Side-chain replacements in a nanobody against a YdhG-like protein

The target is a YdhG-like domain-containing protein from Listeriaceae.

Target sequence: MTKIPDVTTYILNADEEAQPVMEVLRQIILETIPGLEEKISYNVPFYHYHGQFVGFSAHKQHISFGFGSDVVTAEMRSELEAKGYKLGKGTLQIKFNQAVPVAEIKTILKAKAVLNSEIERTKNNK

Starting nanobody, numbered sequentially along the chain: QVQLQESGGGLVQAGDSLRLSCAASGRGFKFYTMGWFRQAPGKEREFVAASQKNTLYADSVKGRFTISRNNAKNTVYLQMNSLKPEDTAVYYCVASLITPEDLARGLTGYAYWGQGTQVTVSS

The predicted pose of the binder on its target:
């Protein structure tokens, strides 16, 4: 599969174990920040909100949720890692046997949205 | 898509025990957080118990209720001991890919729900 036209098709083409995790993640993203643009960029589901926002991708044993900026507090990082989630600087991995951490994902989304809005506003004040 | 069917409700006396069952359809049952909520007449729906890797109980039922599951049978159970009149409610089975903690916080928009089964505890 060299080109996927939309997020619905991306999810349907994924392994059965990955599909419901991605459906929940998609729902969280769309509900938390109204007015997102949803599309396929970089061959994965990707969202635009005042610039590049968030995306996610299916891997062999996990979903990677990417937000690109370190908007996670040290406390949240510690709490998520204690629960067994893997975090990078701007990514969160959700294994198929792990529950989706809704409250933390919503916090990340809101923090990234504020960051994107502030960056865009600052660019326009020149 | 997950479909849930509760059973085992009924009328019992205070101090009795009752076991609720919930049969789930669909794939991936072992990955779901399974849980129970209840709604008494005139009250809001409230969290009772949930199980994934960890298990969580509402304070009002801790020590009296036990959630368990059989992944091979796609079934979750609620063993209710030392029942009180205030346990009278419609009991709902829920399934979700979110954490037991998030279900307990009321993030129920990410859950599939059963039809409910009535439990009535008389004095």
């Amino acid at each position: 599969m060299t080109k996927i036209p939309d997020v619905t098709t991306y999810i349907l083409n994924a392994d059965e174990e990955a599909q419901p995790v991605m459906e929940v993640l998609r729902q969280i993203i769309l509900e938390t920040i109204p007015g997102l643009e949803e599309k396929i960029s970089y061959n994965v589901p990707f969202y635009h909100y005042h610039g590049q926002f968030v995306g996610f991708s299916a891997h062999k044993q996990h979903i990677s949720f990417g937000f690109g900026s370190d908007v996670v507090t040290a406390e949240m990082r510690s709490e998520l890692e204690a629960k067994g989630y893997k975090l990078g600087k701007g990514t969160l991995q959700i294994k198929f046997n792990q529950a989706v951490p809704v409250a933390e994902i919503k916090t990340i989304l809101k923090a990234k949205a504020v960051l994107n809005s502030e960056i865009e506003r600052t660019k326009n004040n020149k | 898509q997950v479909q849930l069917q509760e059973s085992g409700g009924g009328l019992v006396q205070a101090g009795d025990s009752l076991r609720l069952s919930c049969a789930a359809s669909g794939r991936g049952f072992k990955f779901y957080t399974m849980g129970w909520f209840r709604q008494a007449p005139g009250k809001e729906r409230e969290f009772v118990a949930a199980s994934q890797k960890n298990t969580l109980y509402a304070d009002s039922v801790k020590g009296r209720f036990t959630i368990s599951r059989n992944n091979a049978k796609n079934t979750v159970y609620l063993q209710m001991n030392s029942l009180k009149p205030e346990d009278t409610a419609v009991y709902y089975c829920v399934a979700s890919l979110i954490t037991p903690e998030d279900l307990a916080r009321g993030l129920t928009g990410y859950a599939y729900w059963g039809q409910g089964t009535q439990v009535t505890v008389s004095s």

All structures and outcomes here are computed predictions, and none has been confirmed by experiment.

Under L107F, the interface with the target is predicted to become much stronger. In the binder's CDR3, Leu107 rests only against target Val102, whereas Phe107 also reaches Ala103 and Lys106 on the same helix. The broader ring probably covers more nonpolar surface, which can include the carbon stem of a lysine. This variant becomes the template, the design on which further replacements are made.

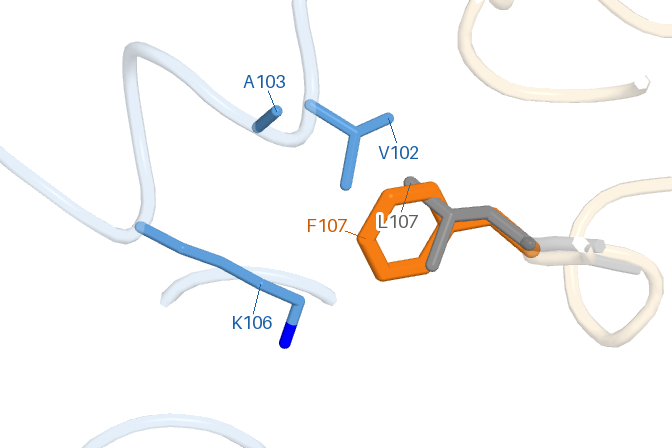
L107F beside target Val102, Ala103 and Lys106, with the old side chain gray, the new one orange and target residues blue. The close-ups each come from a single predicted structure, whose polar contacts are dashed; only those that persist from model to model count as bonds in the text.

All told, the K53M+I98L variant is expected to bind the target far more weakly. In the template, CDR2 Lys53 grazes target Asn97 and Gln98, and CDR3 Ile98 lies against target Val102. The variant cannot be placed reliably on the target, and the loss cannot be assigned to either replacement. Both are dropped.

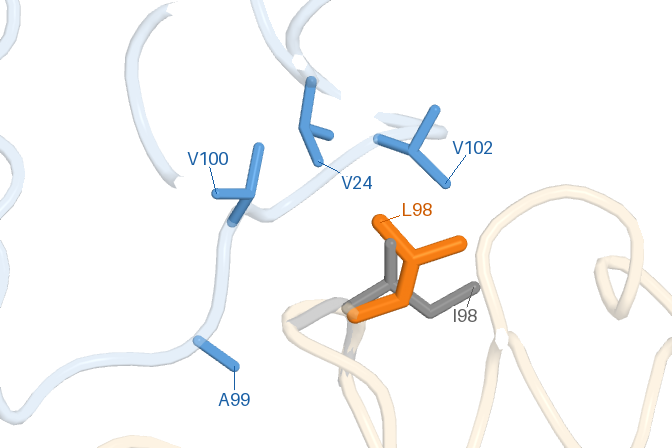
I98L with target Val24, Ala99, Val100 and Val102.

As far as predicted binding goes, L97R is beneficial. CDR3 Leu97 touches target Pro20, Val21 and Val24. Arg97 gives up those two valines but keeps Pro20 and a main-chain hydrogen bond with target Val100, and it adds hydrogen bonds to the backbone of target Phe96 and Gln98. Arginine seems to suit this site because its stem can pack while its tip donates to the loop's carbonyls. L97R joins the template.

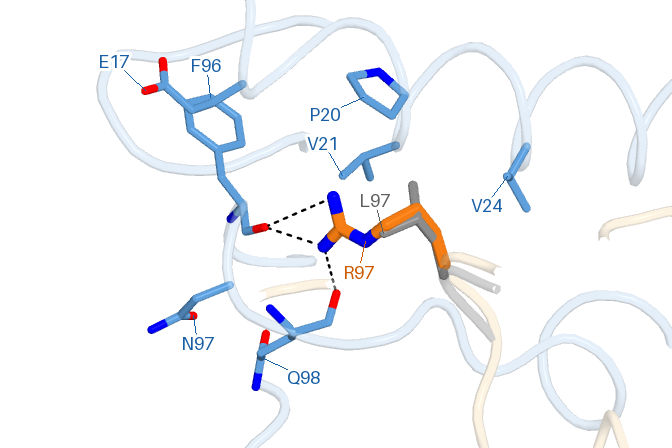
L97R among target Pro20, Val21, Val24, Phe96 and Gln98.

On this prediction, Y110Q would make binding much weaker. CDR3 Tyr110 lies against target Gln27, Ile28 and Val102 and hydrogen bonds to Glu31 and Lys106. Gln110 contacts only target Val24 and Gln27. It hydrogen bonds to Gln27, while binder Gly109 loses its own bond to that residue and binder Phe31 picks up target Glu17. These new contacts apparently cannot replace a ring that bridges two helices. Tyr110 stays.

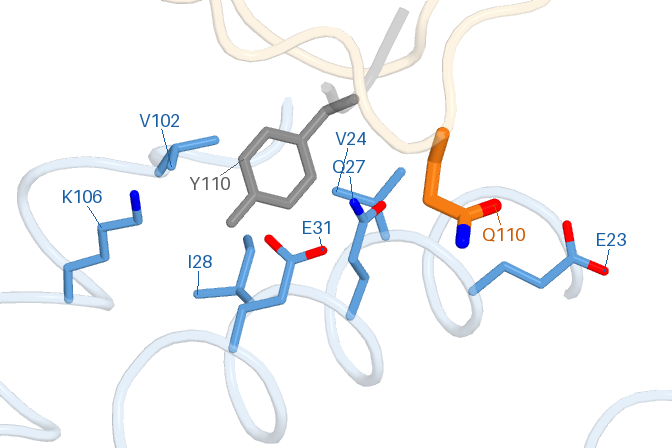
Y110Q with target Val24, Gln27, Ile28, Glu31, Val102 and Lys106.

The computed outcome of Y112D is a gain in binding to the target. Neither tyrosine nor aspartate holds a consistent target contact at this CDR3 position, so the contacts do not explain the gain. Asp112 is carried forward.

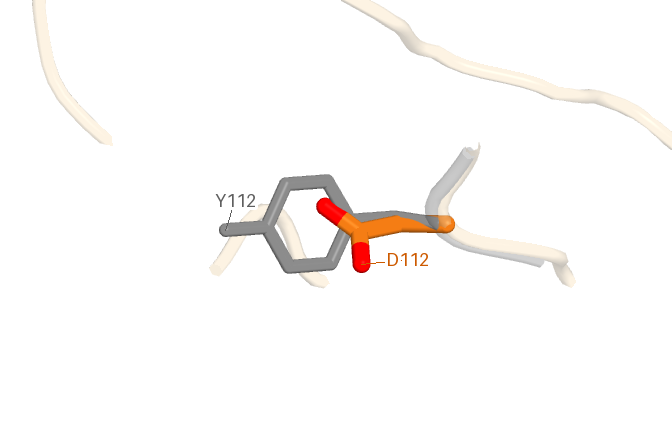
Y112D, with no target residue near enough to be drawn.

Grafting D102E onto the template is predicted to loosen its grip on the target greatly. CDR3 Asp102 sits against target Val102 and hydrogen bonds to its backbone, despite the like charge of target Glu104 nearby. With glutamate, no dependable bound arrangement emerges. Since the charge is unchanged, the likely problem is the extra methylene, which could push the carboxylate out of bonding position. The template keeps Asp102.

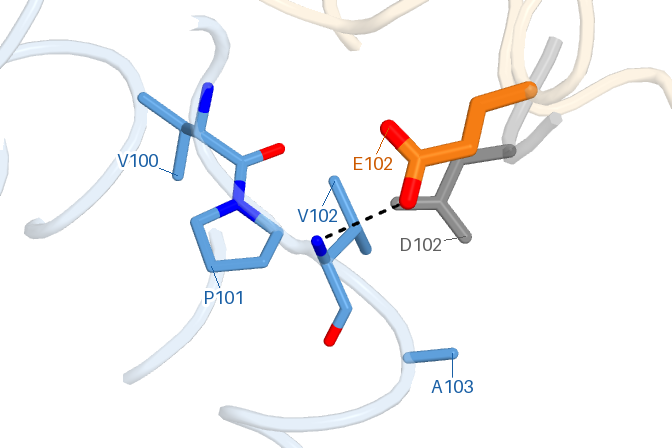
D102E beside target Val100, Pro101, Val102 and Ala103.

Under I98T, the modelled interface becomes weaker. Both isoleucine and threonine touch target Val102 from this CDR3 position, so the partner is the same. Threonine is smaller and more polar, and may simply cover the valine less well. Ile98 is retained.

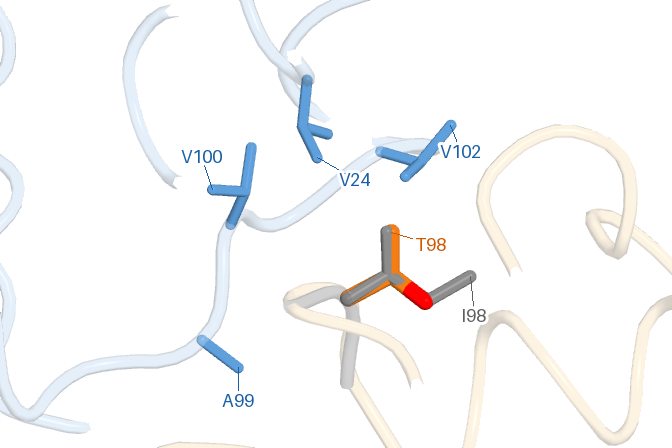
I98T with target Val24, Ala99, Val100 and Val102.

All told, the T33W variant is predicted to bind much more weakly. CDR1 Thr33 only brushes target Ala99, and tryptophan finds no lasting contact of its own. Binder Phe31 and Gln52 lose their contacts with target Asn97, and binder Thr99 loses target Ala99. In exchange, binder Tyr32 meets target Pro20 and binder Arg97 meets target Val24. This pattern suggests that the bulky ring tips the binder away from the target loop. The variant is set aside.

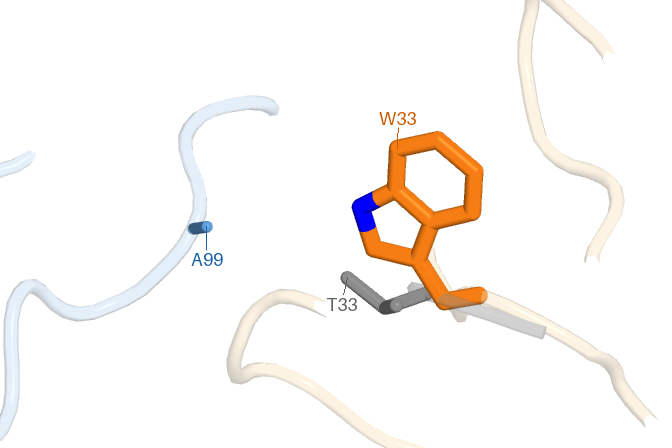
T33W near target Ala99.

As far as binding the target goes, R97T+Y110P is computed to be highly detrimental. It removes two well-connected CDR3 side chains: Arg97, bonded to the backbone of target Phe96 and Gln98, and Tyr110, bonded to target Glu31 and Lys106. The variant's position on the target is uncertain. Threonine lacks arginine's reach and proline may distort the binder loop, but their effects cannot be separated. Neither is kept.

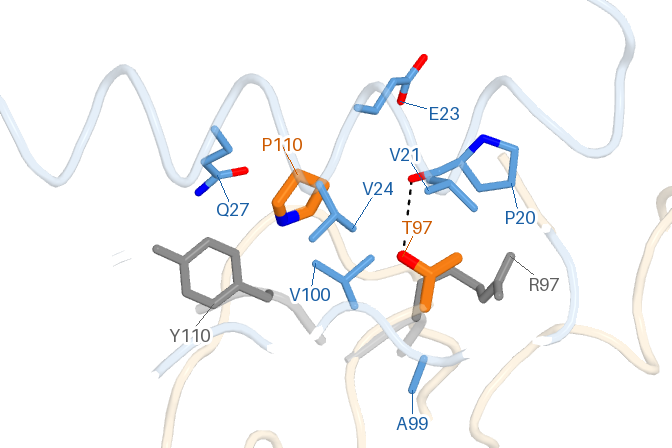
R97T+Y110P with target Pro20, Val21, Val24, Gln27, Ala99 and Val100.

On this prediction, K53Q+F107Y would leave binding about the same. In CDR2, Lys53 leans on target Asn97, while Gln53 hydrogen bonds to that residue's backbone. In CDR3, Tyr107 covers target Val102, Ala103 and Lys106 just as phenylalanine does. Both replacements look tolerable, although opposite effects could be cancelling. The template is unchanged.

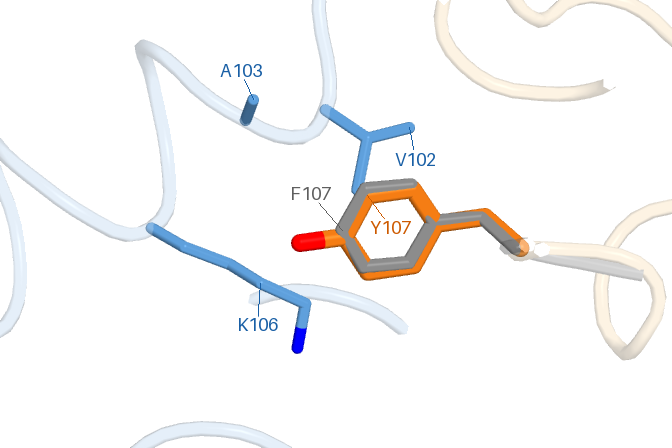
F107Y beside target Val102, Ala103 and Lys106.

The predicted outcome of R97Y is a large loss of binding. Tyr97 keeps target Pro20 and the main-chain bond with target Val100, and adds target Val21, but the hydrogen bonds to target Phe96 and Gln98 disappear. A rigid ring with one hydroxyl probably cannot meet this backbone as a flexible arginine does. Arg97 remains.

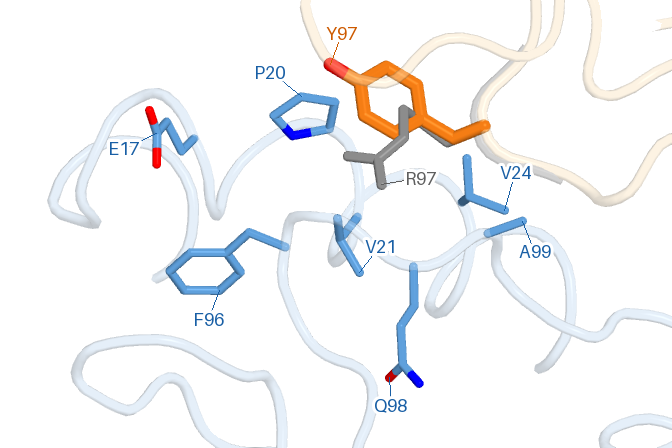
R97Y among target Pro20, Val21, Val24, Phe96 and Gln98.

Grafting F31L+Y32R onto the template loosens its modelled grip on the target. In CDR1, Phe31 touches target Phe96 and Asn97, whereas Leu31 reaches only Asn97. Tyr32 has a glancing contact with target Pro20, and Arg32 has no regular partner. Reduced aromatic packing is a plausible cause, though neither replacement is tested alone. Both aromatic residues stay.

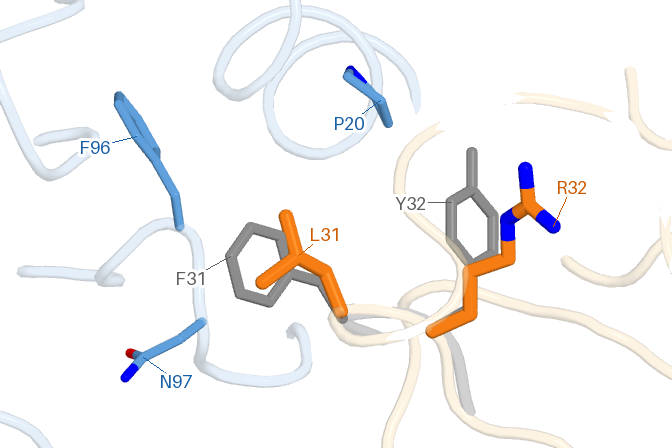
F31L+Y32R with target Pro20, Phe96 and Asn97.

Under R97L, the interface is expected to become weaker. Restoring the starting leucine recovers contacts with target Val21 and Val24 and removes the bonds to the backbone of target Phe96 and Gln98. This agrees with the forward replacement: the hydrogen bonds appear to be worth more than the added nonpolar contact. The template keeps arginine.

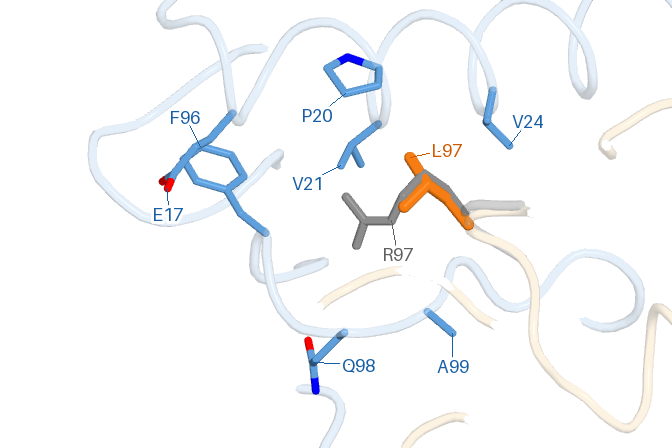
R97L among target Pro20, Val21, Val24, Phe96 and Gln98.

All told, the G28V+P100V variant is predicted to bind the target more strongly. Neither position 28 in CDR1 nor position 100 in CDR3 makes a persistent target contact, before or after. Elsewhere, binder Tyr32 now settles against target Pro20 and binder Thr99 against target Pro101. Replacing glycine or proline alters backbone freedom, so the loops may be seating themselves better, but neither replacement can be credited separately. Both enter the template.

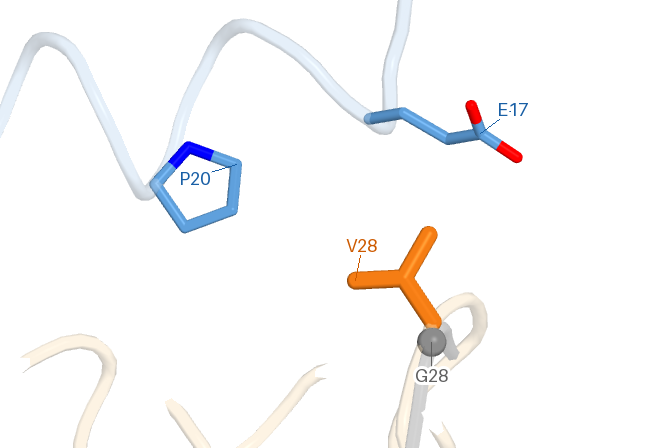
G28V with target Glu17 and Pro20.

As far as predicted binding goes, D102R is strongly detrimental. Arginine might seem a natural partner for target Glu104, which lies close to binder Asp102, yet the variant yields no trustworthy complex. Aspartate's fit against the backbone of target Val102 probably matters more than relief of charge repulsion. Asp102 stays.

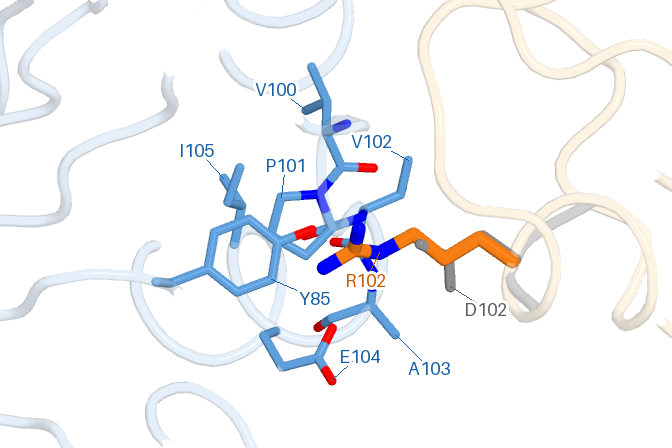
D102R laid onto the earlier design's pose, with target Tyr85, Pro101, Val102, Ala103 and Glu104.

On this prediction, F31R+D102W would make binding far weaker. The variant gives up the CDR1 ring that touches target Phe96 and Asn97, along with the CDR3 aspartate bonded to target Val102, and its binding geometry is unresolved. The other replacements of Asp102 suggest that tryptophan could account for this, but Arg31 may contribute. Both are discarded.

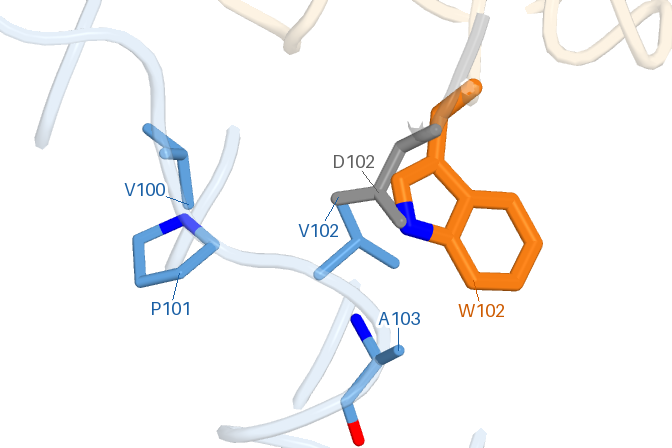
D102W beside target Val100, Pro101, Val102 and Ala103.

The computed outcome of D102Y is a large loss of binding. Again no reliable placement is found, so there are no new contacts to inspect. Tyrosine removes the negative charge near target Glu104, but is presumably too long to reproduce aspartate's bond to the backbone of target Val102. The template is unchanged.

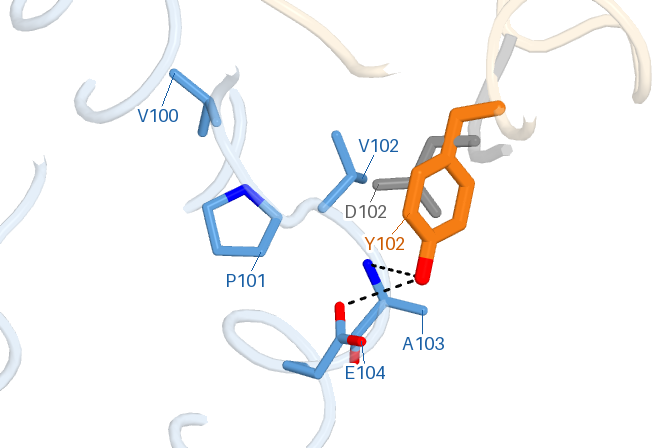
D102Y beside target Val100, Pro101, Val102, Ala103 and Glu104.

The best design overall carries G28V+L97R+P100V+L107F+Y112D. It is predicted to bind far better than the starting nanobody, and its interface is modelled with confidence.

Final sequence: QVQLQESGGGLVQAGDSLRLSCAASGRVFKFYTMGWFRQAPGKEREFVAASQKNTLYADSVKGRFTISRNNAKNTVYLQMNSLKPEDTAVYYCVASRITVEDLARGFTGYADWGQGTQVTVSS

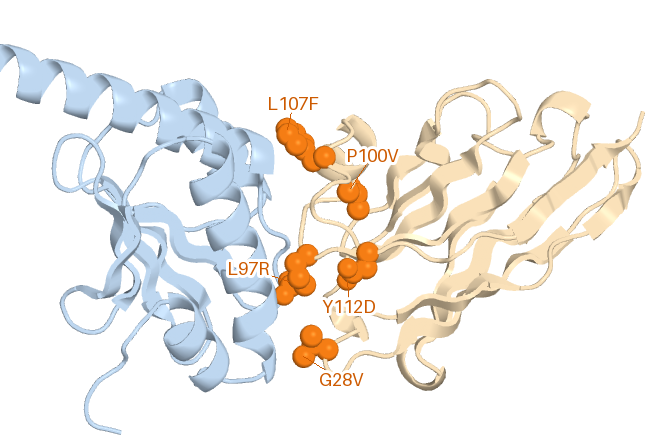
The whole final complex, with the target pale blue, the binder pale orange and side chains that differ from the start as orange spheres.

The predictions favor a binder whose CDR3 hydrogen bonds to the target backbone between Phe96 and Val102 and covers the neighboring helices. At binder position 97 they favor arginine, with its long reach and hydrogen bond donors, over leucine or tyrosine. At binder position 102 they favor the short aspartate, even beside a like charge. Around target Val102 they favor nonpolar isoleucine at binder position 98, an aromatic ring at 107, and tyrosine at 110, which also bonds to target Glu31 and Lys106.

Binder Phe31, Tyr32, Gln52, Lys53, Thr99 and Gly109 supply the supporting contacts. Binder Asp112 and the pair Val28 and Val100 improve predicted binding without consistently touching the target, so positions outside the contact surface also deserve attention. The predictions argue against longer or bulkier side chains at binder position 102, tryptophan at 33, loss of the tyrosine at 110, and giving up the aromatic pair at 31 and 32.